# Nanobody replacements at the surface of a TfoX N-terminal domain

Target, a bacterial TfoX N-terminal domain-containing protein: MPKDTFKDYVLEQLSAVPEVHCRPMFSGYGLYLGKNFFGIISDAQLYFRTDDMTSQRYKIAGMKPFAPSDKQVLKNYYEVPVEVLEDRNSLETWAREAASLE

Starting nanobody (VHH), 121 residues: QWQLVESGGGLVQAGGSLRLSCTASGFTVRYYIMAWYRQTAGNEREWVAFILPGGDTIYAKSVKGRFTISRDNAKNTVYLQMNSLKPEDTAVYYCATGEGAGFDPSDYDYWGQGTPVTVSS

Residues are numbered sequentially along each chain, not by an antibody scheme. All structures and binding outcomes were in silico predictions, not measurements.

The site centred on a hydrophobic patch of target Phe26, Phe37, Leu74 and Tyr77, bordered by Arg23, Tyr32 and a loop running from Lys71 to Asn76. The binder's CDR2 covered much of the patch and hydrogen-bonded to that loop. CDR3 reached target Arg23, Phe26, Tyr32 and Lys35, while CDR1 met target Phe37 and Glu102.

## CDR2 and the hydrophobic patch

Should the binder carry p.Asp56Leu, its affinity was predicted to fall far below that of the starting design, the first incumbent. In CDR2, Asp56 had rested against target Leu74, Asn76 and Tyr77, hydrogen-bonding to the backbone of Lys75 and Asn76 and to the Asn76 side chain. The candidate had no reliable pose. Leucine is similar in size but nonpolar, so losing those bonds was the likely cost.

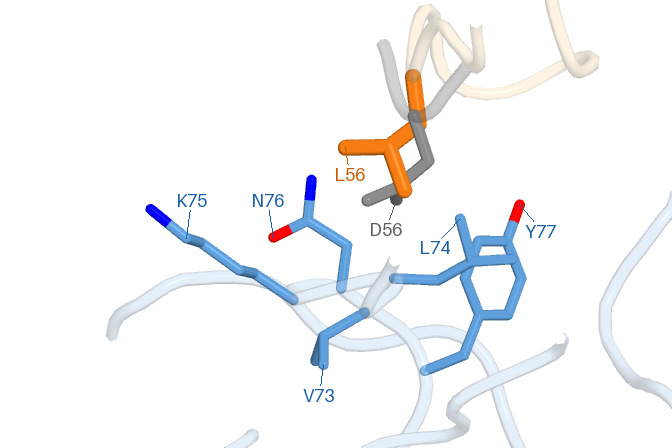
The p.Asp56Leu replacement, old side chain gray and new one orange, with target Val73 through Tyr77 in blue. Here and below, any dashes link polar atoms that lie close in one sampled model; the description keeps to bonds found in a majority of the models.

Incorporating p.Pro53Thr/p.Gly54Thr reduced predicted affinity. In the CDR2 turn, Pro53 had touched target Phe37 and made a backbone hydrogen bond to Tyr77, while the Gly54 backbone bonded to target Asn76. Two branched threonines may have distorted the turn, but the pose was uncertain and neither replacement was tested alone.

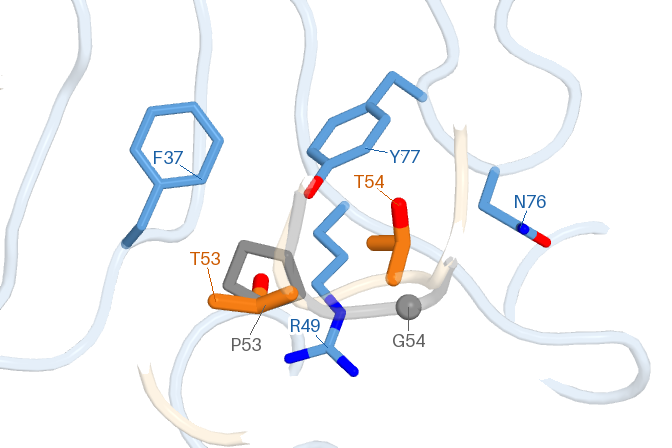
The p.Pro53Thr/p.Gly54Thr candidate laid onto the incumbent's pose, near target Phe37, Arg49, Asn76 and Tyr77.

Under p.Asp56Tyr, the modelled interface became much weaker, and the binder could not be placed with confidence. Tyrosine has a hydroxyl, but at the end of a large ring. Like leucine, it probably could not stand in for a short carboxylate against the backbone of target Lys75 and Asn76.

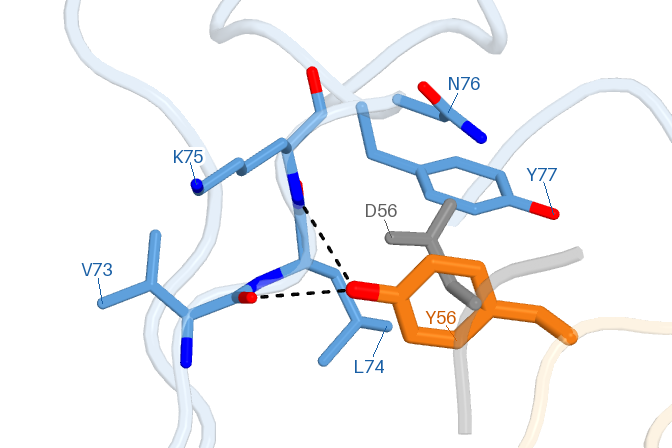
The p.Asp56Tyr replacement beside target Val73 through Tyr77.

The pair p.Ile58Ala/p.Ala101Pro was flagged in the prediction as probably far looser than the incumbent. CDR2 Ile58 had lain against target Phe26 and Leu74, and the backbone of CDR3 Ala101 had bonded to target Tyr32. Alanine offers less hydrophobic surface, and proline restricts the backbone. Either could have mattered, and no dependable pose emerged.

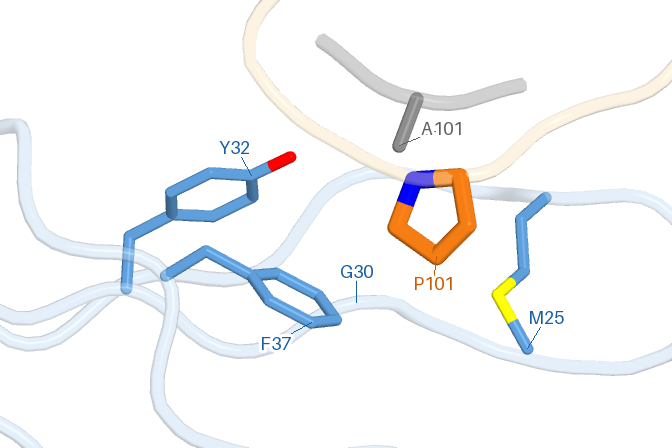
The p.Ala101Pro replacement with target Met25, Gly30, Tyr32 and Phe37.

With the binder carrying p.Leu52Phe, predicted affinity rose. CDR2 Leu52 had touched target Phe37 and Tyr77; phenylalanine kept both and also reached Met25, Phe26 and Leu74. The larger ring appeared to fill this aromatic patch more completely. The candidate became the incumbent.

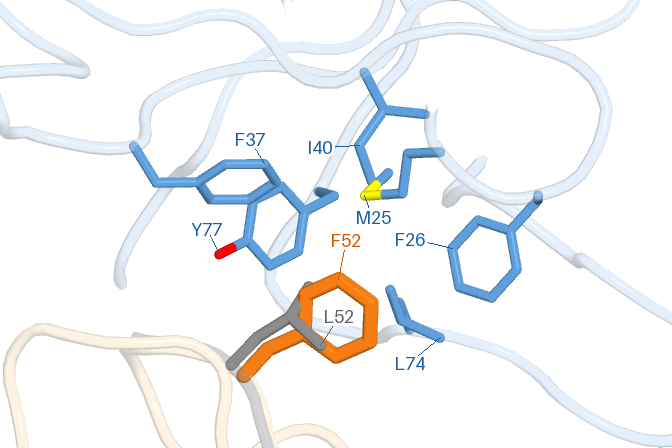
The p.Leu52Phe replacement among target Met25, Phe26, Phe37, Ile40, Leu74 and Tyr77.

Incorporating p.Thr28Asp/p.Ile58Leu left computed affinity about the same. Position 28 in CDR1 had no lasting target contact with either side chain. At binder position 58, leucine kept target Gln72 and traded Phe26 for Pro68, plausibly an even exchange. Neither replacement was retained.

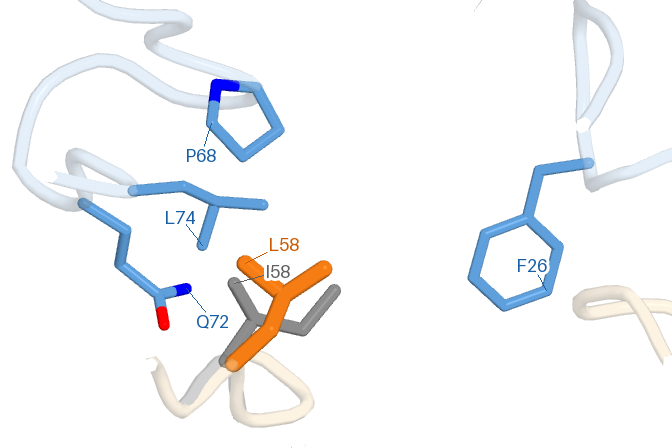
The p.Ile58Leu replacement with target Phe26, Pro68, Gln72 and Leu74.

## The CDR2 turn

Under p.Gly54His, the predicted interface weakened sharply. Glycine's backbone bond to target Asn76 gave way to packing and hydrogen bonds with Phe37 and Arg49, and the pose shifted. Binder Tyr31 and Tyr32 picked up contacts, but binder Lys61 came close to the like charge of target Lys71. Binder Arg30 lost its salt bridge to target Glu102, and binder Phe52 and Pro53 both lost their hold on target Tyr77. Making room for histidine apparently cost more than its new contacts returned.

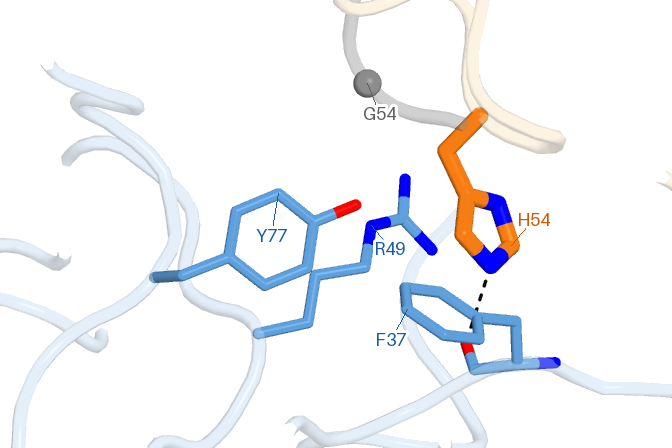
The p.Gly54His replacement with target Phe37, Arg49 and Tyr77.

The p.Gly54Phe candidate was flagged as likely to bind much more loosely than the incumbent. No trustworthy pose showed what became of the backbone bond to target Asn76. Together with histidine, it suggested that the turn lacked room for a ring, or needed backbone angles that glycine adopts most easily.

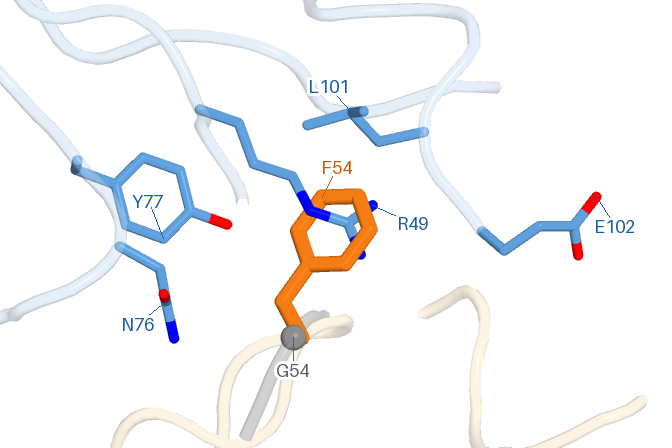
The p.Gly54Phe candidate laid onto the incumbent's pose, near target Arg49, Asn76, Tyr77, Leu101 and Glu102.

## CDR3 and the edges of the site

When the binder carried p.Ala101Gly/p.Tyr108Trp, its computed affinity increased. Binder position 101 exchanged a backbone bond to target Tyr32 for backbone-to-backbone bonds with Pro24 and Phe26, and binder Glu99 gained a salt bridge to target Arg23. Position 108 made no persistent contact before or after. Glycine's flexibility may have let CDR3 settle along the target backbone, although the two effects were not separated. Both replacements passed into the new incumbent.

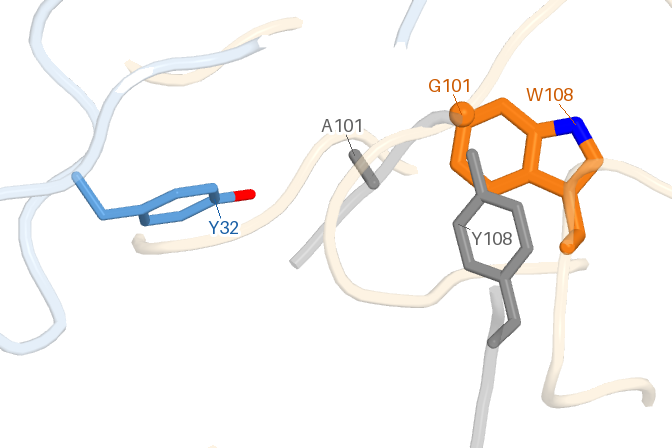
The p.Ala101Gly/p.Tyr108Trp replacements, with target Tyr32.

Incorporating p.Glu99Ser greatly reduced predicted affinity. Binder Glu99 had leaned on target Arg23 and paired with its charge. Serine hydrogen-bonded to Arg23 and, through its backbone, to target Tyr32, but binder Gly101 lost its bond to target Phe26. Added packing by binder Phe52 and Ile58 did not compensate, suggesting that glutamate's charge and reach helped anchor CDR3.

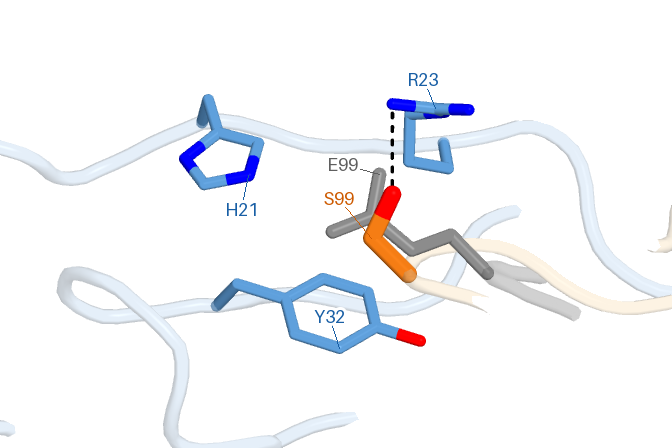
The p.Glu99Ser replacement with target His21, Arg23 and Tyr32.

Under p.Ile58Leu/p.Asp104Arg, the modelled interface became neither clearly stronger nor weaker. Binder Leu58 kept target Pro68 and Gln72 and added Leu74, while CDR3 position 104 held no stable contact with either charge. Leucine again seemed an adequate substitute for isoleucine, and the incumbent stayed.

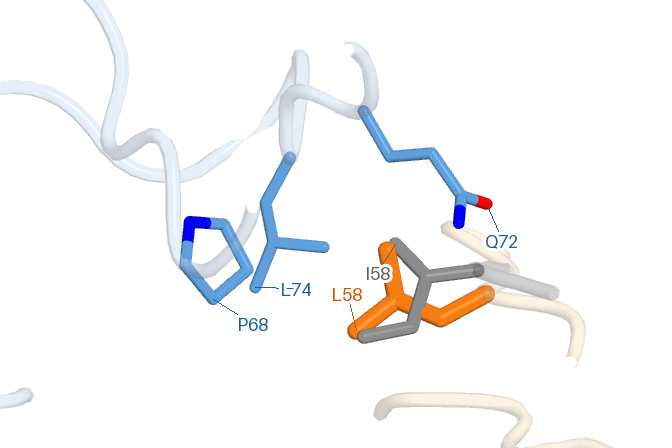
The p.Ile58Leu replacement with target Pro68, Gln72 and Leu74.

The prediction flagged p.Gly101Pro as probably looser than the incumbent. Proline kept the backbone bond to target Phe26 and touched Met25, and binder Phe52 regained target Phe37, but the bond to target Pro24 disappeared. Proline's rigidity and lack of an amide hydrogen could account for that loss.

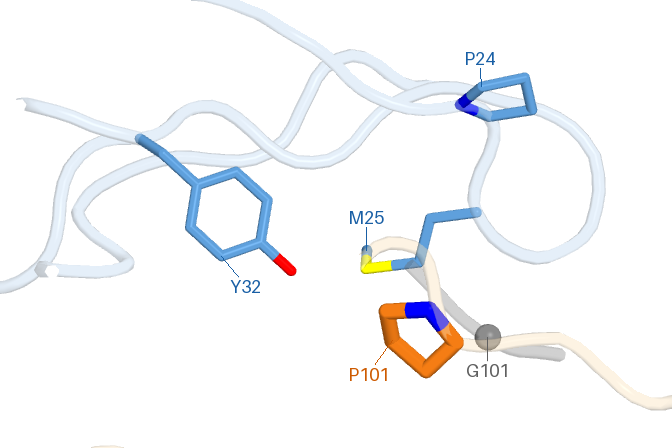
The p.Gly101Pro replacement with target Pro24, Met25 and Tyr32.

## The loops around target Phe37 and Tyr32

Should the binder carry p.Pro53Tyr, its affinity was expected to drop steeply. Proline had combined compact packing against target Phe37 with a backbone bond to Tyr77. Tyrosine gave no credible pose, perhaps because it crowded the site or no longer held the turn in shape.

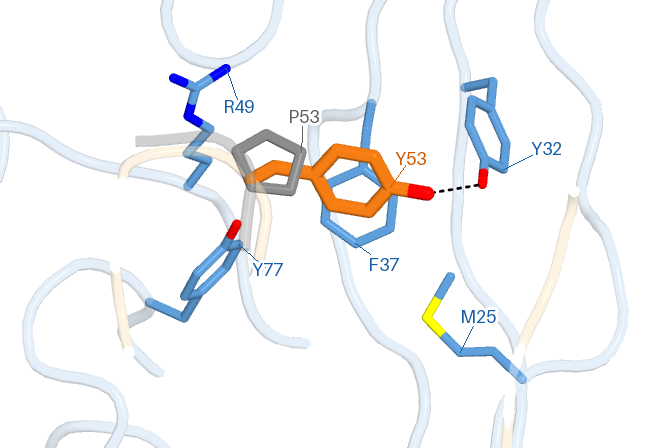
The p.Pro53Tyr replacement with target Met25, Tyr32, Phe37, Arg49 and Tyr77.

Incorporating p.Gly54Asn cut predicted affinity severely and left the pose unresolved. In this incumbent, Gly54 only grazed target Arg49 and Asn76, so lost contacts explained little. Even asparagine, which often substitutes for glycine in turns, fared badly, pointing to a tight limit on space or backbone shape.

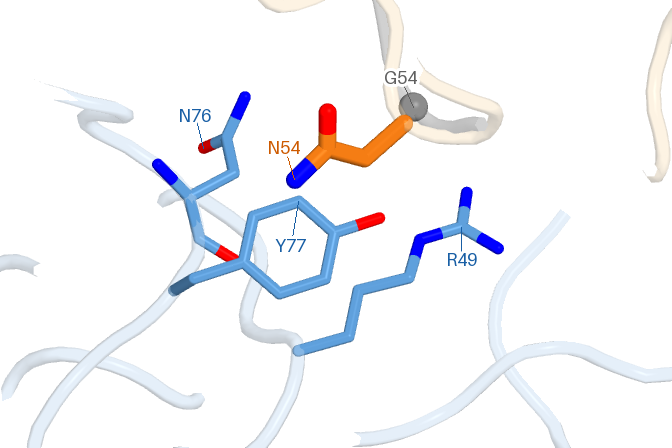
The p.Gly54Asn candidate laid onto the incumbent's pose, near target Arg49, Asn76 and Tyr77.

Under p.Thr57Tyr/p.Gly100Phe, the computed interface became far weaker. CDR2 position 57 merely brushed target Gln72 in both forms. In CDR3, Gly100's backbone bond to target Tyr32 vanished, phenylalanine found no lasting partner, and neighbouring Gly101 lost its bond to target Pro24. This suggested a disturbed CDR3 backbone, though neither replacement was isolated.

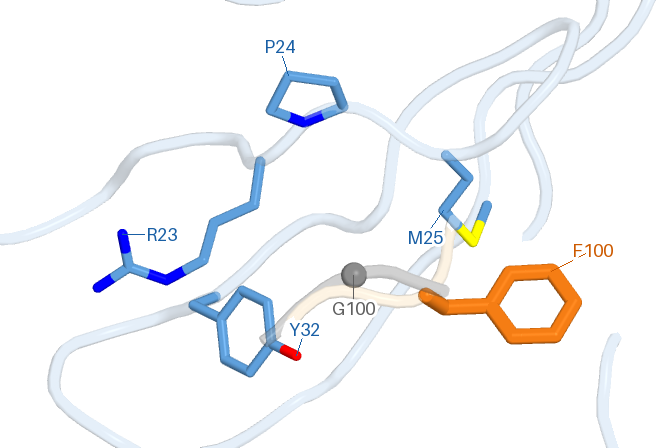
The p.Gly100Phe replacement with target Arg23, Pro24, Met25 and Tyr32.

The CDR1 replacement p.Tyr32Ile was flagged by the prediction as probably tighter than the incumbent. Neither residue at binder position 32 consistently touched the target, although binder Phe52 recovered its contact with target Phe37. That contact had also returned in poorer candidates, so the contacts did not explain the gain. The replacement was kept.

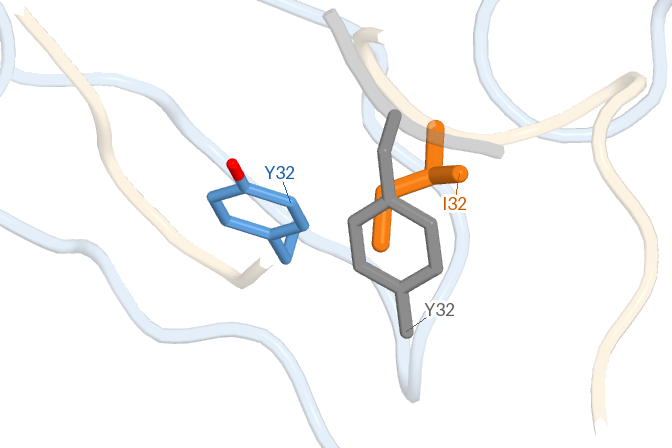
The binder's p.Tyr32Ile replacement, shown with the target's own Tyr32.

## The assembled interface

The best design combined p.Tyr32Ile/p.Leu52Phe/p.Ala101Gly/p.Tyr108Trp. It had a confidently modelled interface and was predicted to bind far better than the start.

Final sequence: QWQLVESGGGLVQAGGSLRLSCTASGFTVRYIIMAWYRQTAGNEREWVAFIFPGGDTIYAKSVKGRFTISRDNAKNTVYLQMNSLKPEDTAVYYCATGEGGGFDPSDWDYWGQGTPVTVSS

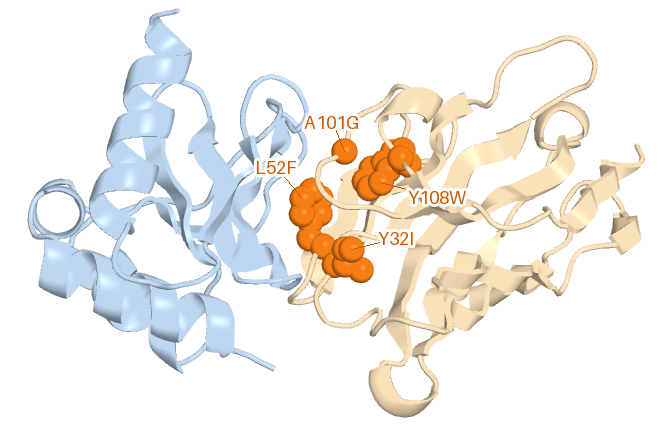
The final complex, target pale blue and binder pale orange, with side chains that differ from the start as orange spheres.

The predictions favored an aromatic centre held between closely fitted loops. Binder Phe52 covered target Phe37, Leu74 and Tyr77, while binder Phe50 and Phe103, never varied, met target Phe26. CDR2 did best with Pro53 and Gly54 in its turn and the short carboxylate of Asp56 against target Lys75 and Asn76. CDR3 did best with acidic Glu99 facing target Arg23 and with glycines at 100 and 101 making backbone hydrogen bonds.

Binder position 58 accepted isoleucine or leucine. Isoleucine was preferred to tyrosine at 32, apparently indirectly, and the contribution of Trp108 remained unknown. The predictions argued against adding a side chain at 54, putting a bulky ring at 53, giving up the acids at 56 or 99, placing proline at 101 and, less certainly, adding bulk at 100.